# Antibody contacts on a SocA-like Panacea domain

The binder covers a largely helical surface, rich in aromatic side chains and dotted with charged ones, on an antitoxin SocA-like Panacea domain-containing protein from Bacillota. Every structure and outcome here comes from computational prediction, with no laboratory measurement behind it.

Target: MKAIEVAKWFINELHPEPLKLQKLLYLAQGFSFAFYDRELFEDNIEAWVHGPVVPIVYHEYSSFKYNPISMNYELNDFSKDDQDVLNYVKDNYAKYDSKFLEEMTHNQEPWLMSRDGLDPDEKSDKTISKSAIASYFTSFINQPEEEAWD

Starting antibody Fv: VH: EVQLQQSGPGLVKPSQTLSLTCAISGDSISLSEDWWNWIRQSPSRGLEWLGRTYFYYPWYNDYAVSVKSRITINPDTSKNQFSLQLNSVTPEDTAVYYCARLLPVWIFNLIISVLDVWGQGTMVTVSS VL: QAVVTQPASVSGSPGQSITISCTGTSSRIVNRFSVSWYQQHPGKAPKLIIYELSKRRSGISYRFSGSKSGNTASLTISGLQAEDEANYYCSSFISPISFGGGTKVTVL

Folding the sequences together gives this model.
């Protein structure tokens, strides 16, 4: 689906600040890959200074700056699997502020590898590949090492 | 050690309000990122989550769709407790009511949340 | 919605091992299907005994162990004892406030 529809779901539920919304979108995409082996949304995520950003969504809501996005939308139906991912992200990560979530993403390989060779404050619009996101989120949720083959 | 102690009446007349309180010891409701939940249990419905409150600037509440129009959960930071009010009760609201803490457990960047501490339970009968 | 399902009852004799299953209702939640297990004796509150699939809570006997195979988690009670007679509930980590229907363990 489009990232803006996922963003509207989070906006209805949480009224997040613009930068926090970006972190929730990134996490939702990652956990969709980890839980269901599929992307949640088609739009690209870029490795900006302050963490992963979905530019098409950022530009829609950037005028709110650091304030809650006080919009309410009529939503299309989400599949049960997509709702599971969105609720998991809301229930577990939305209680943390944007700065905490930014620091978390700065320690993850998808953002780090896409920033390779850049200064910490250097602006970049490089796409974080979907395969990097999928590989990372799937790998760190792999459970206790077990024999490769039962 | 965190403990939850429940109080409130066990008999409520139909159409009235069920009101219960959960007192917390060994933890602070206002300094914790934990969720404070109400759950009820009956033979016909099993364990049924009703709602939660938590503090993360400001207070937030989430309620089960089945009771959303009738339920209120209020934190009381001065007494380190939280309450349940369920309006317009019927005999179908007869159950054992529990308060419980949902604790986040971090495994790298994955969070697994568990209900690690429960109150003793309060049997509430809705009858005239 | 129920995220997990459990059998209604399991029975065993003292000293036997028994297994309680907990199956995810979505077949696609298999990469990291993990559950928590709760024990509830009659008249008592549920008590968390196992979390993160197989980690025992402090004070829980080694006779209790958790495992999974695909979209099914299992609680195994070895050396079954009379005090193990209780109801057992599971919940998945994706929806920790949504419980299975419970399994009554009877010790014969």
């Amino acid at each position: 689906m489009k990232a803006i529809e996922v963003a509207k779901w989070f906006i209805n539920e949480l009224h997040p600040e613009p930068l926090k919304l970006q972190k929730l979108l990134y996490l939702a995409q990652g956990f969709s890959f980890a839980f269901y082996d599929r992307e949640l949304f088609e739009d690209n995520i870029e490795a900006w200074v302050h963490g992963p950003v979905v530019p098409i969504v950022y530009h829609e809501y950037s005028s709110f700056k650091y304030n809650p996005i006080s919009m309410n939308y009529e939503l299309n139906d989400f599949s049960k699997d997509d709702q599971d991912v969105l609720n998991y992200v809301k229930d577990n990560y939305a209680k943390y502020d944007s700065k905490f979530l930014e620091e978390m993403t700065h320690n993850q390989e998808p953002w780090l590898m896409s920033r390779d060779g850049l200064d910490p404050d250097e602006k970049s619009d490089k796409t974080i590949s979907k395969s990097a996101i999928a590989s990372y989120f799937t790998s760190f949720i792999n459970q206790p090492e077990e024999e490769a083959w039962d | 050690e965190v403990q939850l102690q429940q109080s409130g009446p066990g008999l409520v007349k139909p159409s009235q309000t069920l009101s219960l309180t959960c007192a917390i010891s060994g933890d602070s409701i206002s300094l914790s990122e934990d969720w404070w939940n109400w759950i009820r249990q009956s033979p016909s419905r099993g364990l049924e989550w009703l709602g939660r409150t938590y503090f993360y600037y400001p207070w937030y509440n989430d309620y089960a769709v089945s009771v959303k129009s009738r339920i209120t959960i209020n934190p009381d930071t001065s007494k380190n407790q939280f309450s349940l009010q369920l309006n317009s009760v019927t005999p179908e609201d007869t159950a054992v009511y529990y308060c419980a803490r949902l604790l986040p457990v971090w495994i790298f960047n994955l969070i697994i949340s568990v209900l690690d501490v429960w109150g003793q339970g309060t049997m509430v009968t809705v009858s005239s | 919605q129920a995220v997990v399902t459990q059998p209604a009852s399991v029975s065993g004799s003292p000293g036997q091992s028994i297994t309680i299953s907990c199956t995810g209702t979505s077949s696609r939640i298999v990469n990291r299907f993990s559950v928590s297990w709760y024990q509830q004796h009659p008249g008592k509150a549920p008590k968390l005994i196992i979390y993160e699939l197989s980690k025992r809570r402090s004070g829980i006997s080694y006779r209790f162990s958790g495992s999974k195979s695909g979209n099914t988690a299992s609680l195994t009670i070895s050396g079954l004892q009379a005090e193990d007679e209780a109801n057992y509930y599971c919940s998945s980590f994706i929806s920790p406030i949504s419980f299975g229907g419970g399994t009554k363990v009877t010790v014969l």

Numbering is sequential along each chain. Antibody residues are marked heavy or light, and all others belong to the target. Each design modifies the incumbent, the best design so far.

## CDR-H3 and CDR-H2

The first design combines heavy I107V and heavy F108R, and the modelled interface improves. Heavy I107 has no stable contact and heavy F108 only grazes target F140. Now the valine rests on F140, while the arginine hydrogen-bonds to Q143 and, through its backbone, to Y136. The pose shifts, and neither replacement can be credited alone. Both carry forward in the new incumbent.

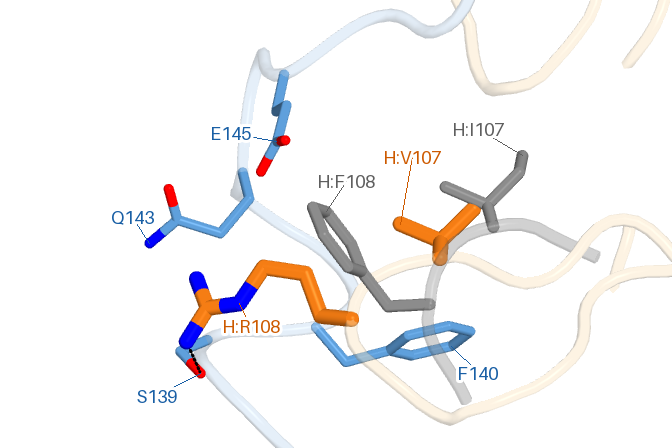
Heavy I107V and F108R near target S139, F140, Q143 and E145, with old side chains gray, new ones orange and target residues blue. In every panel, a dashed line is a polar contact in that particular model; a bond that most other predictions lack is treated as absent in the text.

With heavy Y54E in CDR-H2, the modelled interface deteriorates sharply. The tyrosine lies against target K95 and hydrogen-bonds to its backbone, whereas glutamate finds no lasting partner. A ring along the lysine seems more useful here than an opposite charge.

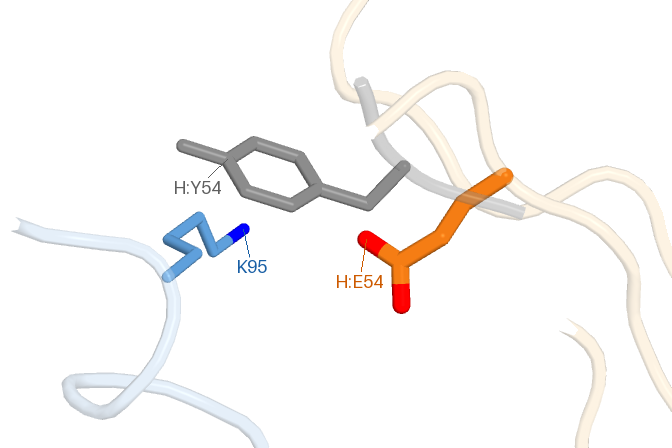
Heavy Y54E beside target K95.

Heavy N109L in CDR-H3 also brings a large deterioration. Asparagine hydrogen-bonds to the backbone of target M104, and its own backbone bonds to Q108. Leucine trades these for nonpolar contact with M104 and F140 in a shifted pose, suggesting that this position needs a polar group despite its greasy neighbours.

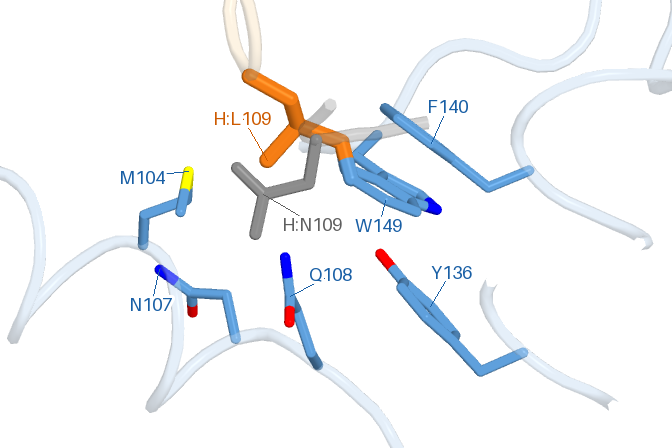
Heavy N109L among target M104, Q108, Y136 and F140.

The modelled interface deteriorates with heavy R52I in CDR-H2. Arginine forms a salt bridge with target D91, while the shorter, uncharged isoleucine makes no consistent contact. Losing the charge pair is the likely cost.

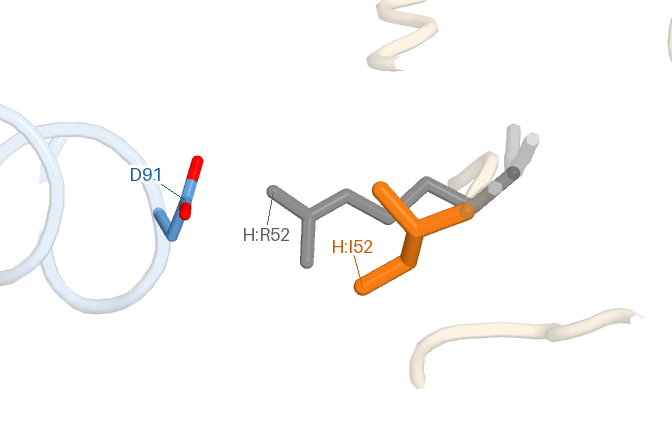
Heavy R52I beside target D91.

Back in CDR-H3, heavy I112S makes the modelled interface deteriorate severely. Isoleucine sits against target F140, and with serine the antibody cannot be placed reliably. The small polar side chain may remove hydrophobic support for the loop, though there are no trustworthy new contacts to inspect.

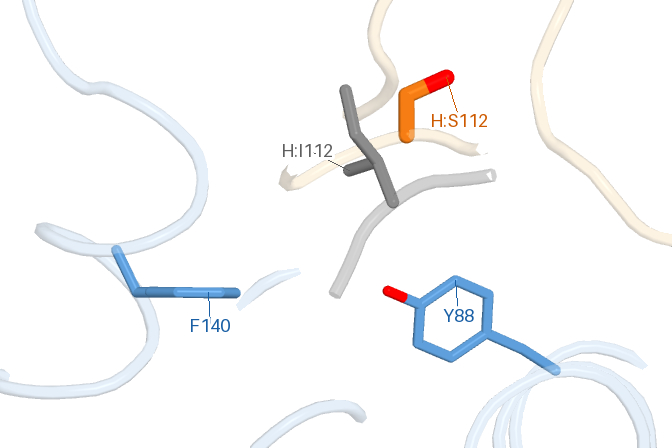
Heavy I112S with target Y88 and F140.

## CDR-H3 and the light-chain loops

When heavy L110N is paired with light E52R, the modelled interface deteriorates greatly. The leucine nestles among target F31, Y136, F137 and F140; asparagine keeps only the F140 packing and hydrogen-bonds to Y93 and Y136. In CDR-L2, the glutamate skims F140 and Q143, whereas arginine meets E146. Poorer filling of the aromatic cluster is a plausible cause, but the replacements are not tested separately.

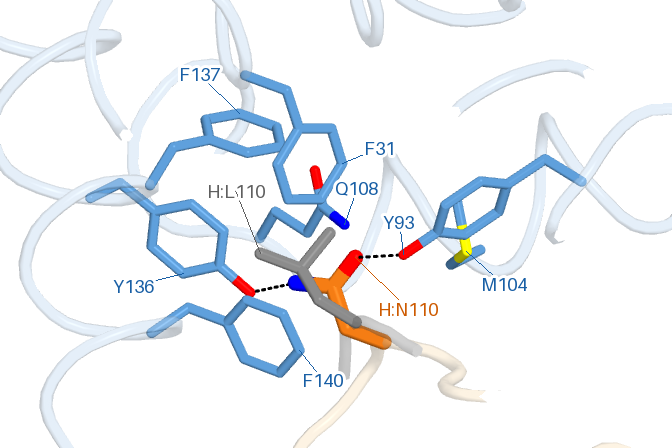
Heavy L110N amid target F31, Y93, Y136, F137 and F140.

Heavy P104N in CDR-H3 leads to a steep deterioration of the modelled interface. Proline only brushes target K95 and Y96, and asparagine is similarly marginal at N92 and K95. These contacts explain little; the proline ring may instead hold the loop in shape.

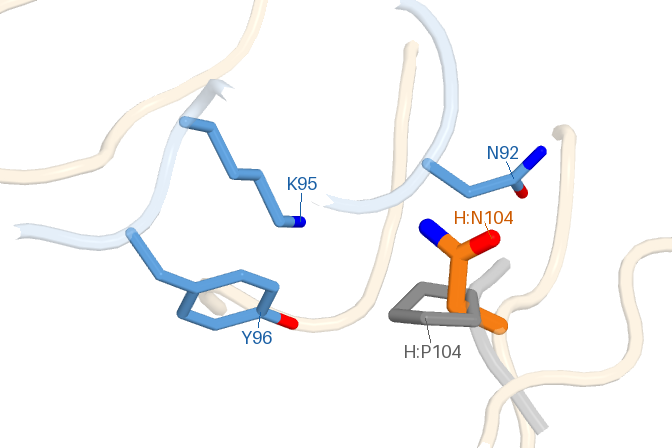
Heavy P104N near target N92, K95 and Y96.

In the design carrying light I94W, the modelled interface deteriorates. This CDR-L3 position keeps its contact with target F35 and adds D84, but the antibody moves, and heavy I112 leaves F140. The bulky ring may gain local contact at the expense of the fit elsewhere.

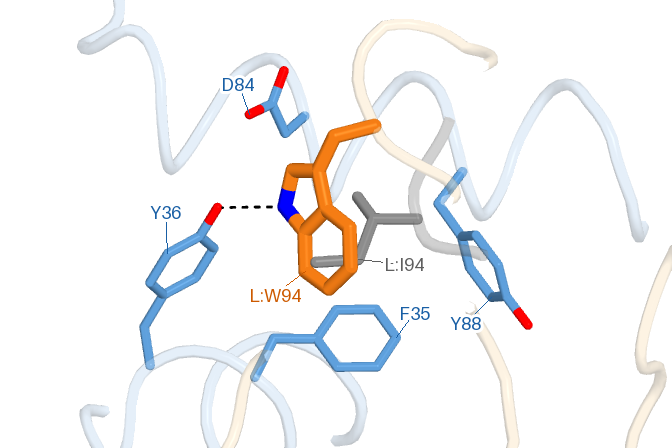
Light I94W with target F35, Y36, D84 and Y88.

Heavy V107R and light R28K together make the modelled interface deteriorate. The valine's packing against target F140 dwindles to a glancing touch with arginine. In CDR-L1, lysine lies on Y36, giving up the old arginine's salt bridge to D81 along with its unfavourable closeness to R38. Either replacement could be responsible.

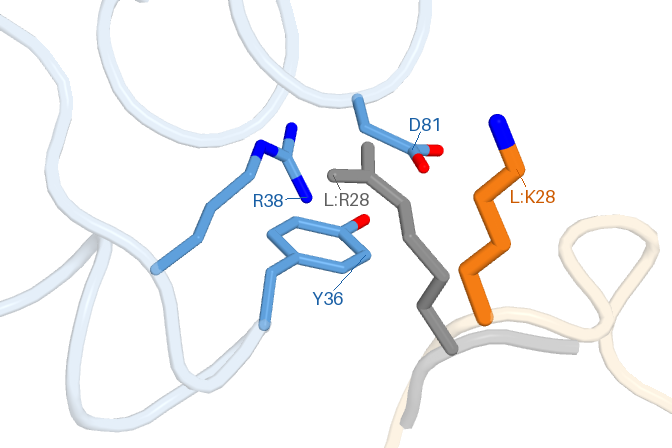
Light R28K near target Y36, R38 and D81.

The next design joins heavy I111V to light R28H, and the modelled interface deteriorates. Valine preserves the backbone hydrogen bonds to target Y88 and Y93 and the packing on N92 and Y93, but falls short of Y96. Histidine contacts Y36 in place of the D81 salt bridge. Both losses may matter, in unknown proportion.

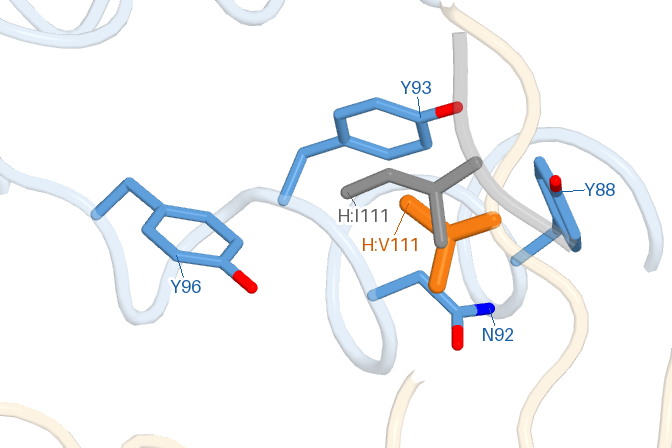
Heavy I111V among target Y88, N92, Y93 and Y96.

The modelled interface deteriorates markedly under light K55R in CDR-L2. Lysine hardly reaches target Q143, while arginine forms a salt bridge with E146 and leans on W149. However, the pose changes, and heavy R108 and heavy L110 lose their packing on Q143 and Y136, respectively. The new charge pair may draw the antibody away from a better CDR-H3 fit.

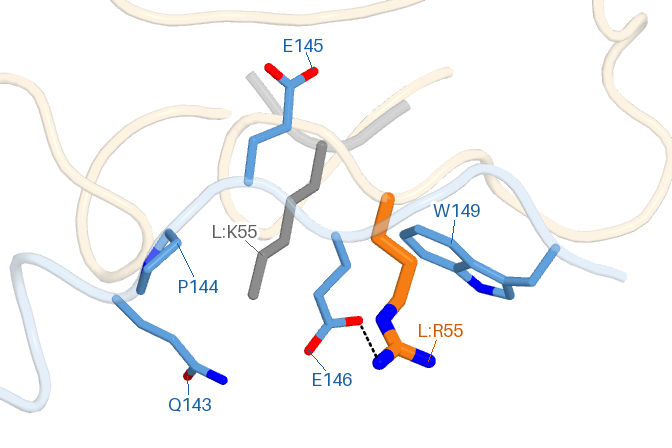
Light K55R beside target Q143, E146 and W149.

With heavy I111H, the deterioration is severe. Isoleucine fits against target N92, Y93 and Y96, but the histidine design yields no dependable bound arrangement. A polar ring probably suits this tyrosine-lined site less well than a branched aliphatic side chain.

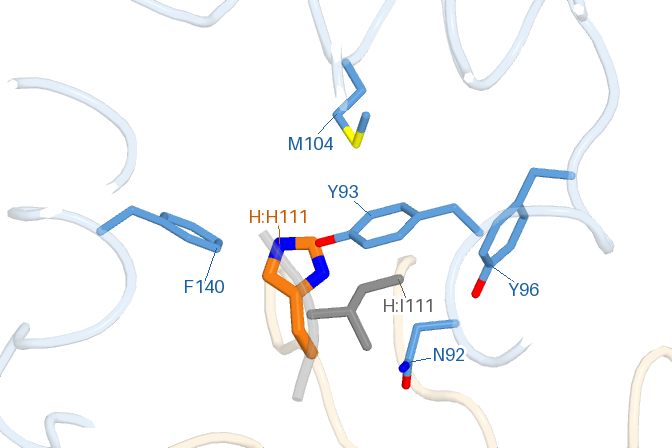
Heavy I111H with target N92, Y93 and Y96.

Combining light R28E with light F93V causes the modelled interface to deteriorate. Glutamate reverses the arginine's situation, pairing with target R38 while facing a like charge at D81. In CDR-L3, phenylalanine contacts F35, F140 and I141, whereas valine merely grazes F35 and Y88. Lost packing and the relocated repulsion could each contribute.

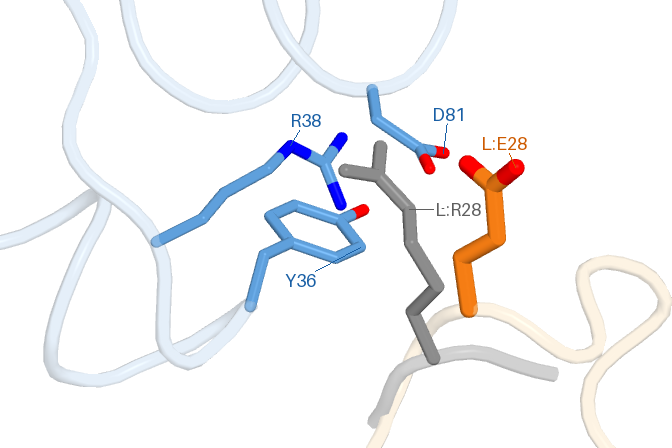
Light R28E near target Y36, R38 and D81.

Heavy D116Y comes with light I29Y, and the modelled interface deteriorates drastically. In the incumbent, the CDR-H3 aspartate has no persistent target contact and the CDR-L1 isoleucine rests on Y36. The new complex is too uncertain to interpret, so crowding by either tyrosine is only a possibility.

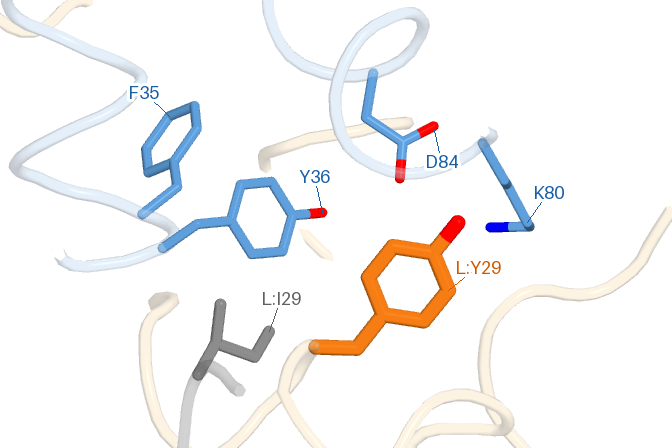
Light I29Y, laid onto the earlier design's pose, with target F35, Y36, K80 and D84.

For heavy P104G, the modelled interface again deteriorates sharply. Glycine, like proline, scarcely meets target K95, yet the pose shifts and heavy R108 and heavy N109 lose hydrogen bonds to Y136 and M104, respectively. Together with the asparagine result, this suggests that proline's rigidity organises CDR-H3.

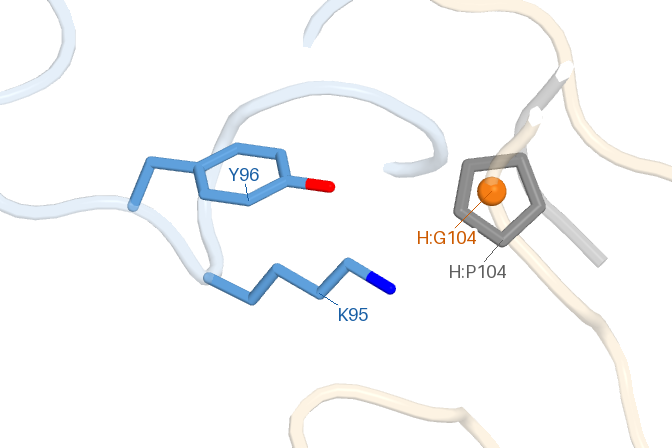
Heavy P104G beside target K95 and Y96.

With light F93L in CDR-L3, the modelled interface improves. Leucine retains contact with target F35 and I141 while releasing F140, and neighbouring light I94 gains Y36, V85 and Y88. A somewhat smaller hydrophobic side chain appears to let the loop settle more closely. This design becomes the incumbent.

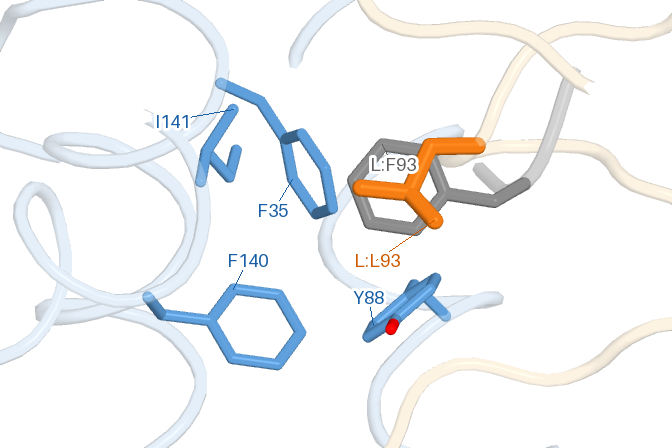
Light F93L among target F35, Y88, F140 and I141.

## The whole interface

The best design overall carries heavy I107V, heavy F108R and light F93L. Its modelled interface improves greatly on the starting one and is predicted with confidence.

Final antibody Fv: VH: EVQLQQSGPGLVKPSQTLSLTCAISGDSISLSEDWWNWIRQSPSRGLEWLGRTYFYYPWYNDYAVSVKSRITINPDTSKNQFSLQLNSVTPEDTAVYYCARLLPVWVRNLIISVLDVWGQGTMVTVSS VL: QAVVTQPASVSGSPGQSITISCTGTSSRIVNRFSVSWYQQHPGKAPKLIIYELSKRRSGISYRFSGSKSGNTASLTISGLQAEDEANYYCSSLISPISFGGGTKVTVL

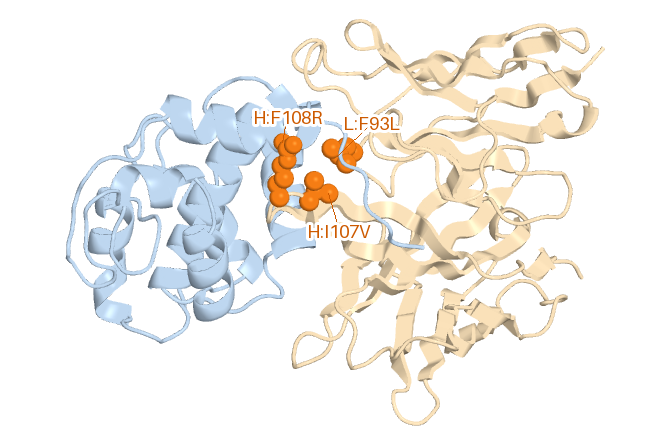
The final complex, with the target pale blue, the antibody pale orange and side chains that differ from the start as orange spheres.

The predictions favor a hydrophobic CDR-H3 against the target's aromatic residues: heavy W106 on Y96 and F100, heavy L110 in the cluster around F137, heavy I111 on Y93 and Y96, and heavy I112 on F140. The same loop does best with proline at heavy 104, a hydrogen-bonding asparagine at heavy 109, and the pair heavy V107 and R108 beside F140 and Q143.

On the flanks, they favor an aromatic heavy Y54 along K95, a positive heavy R52 opposite D91, and medium-sized aliphatic side chains at light 93 and 94 around F35. Light R28 keeps its salt bridge to D81, although its contribution is never isolated.

The predictions argue against polar replacements in the hydrophobic core, a more flexible residue at heavy 104, and tryptophan at light 94. Extra contacts at the rim, even a salt bridge, appear to be a poor trade when they displace CDR-H3.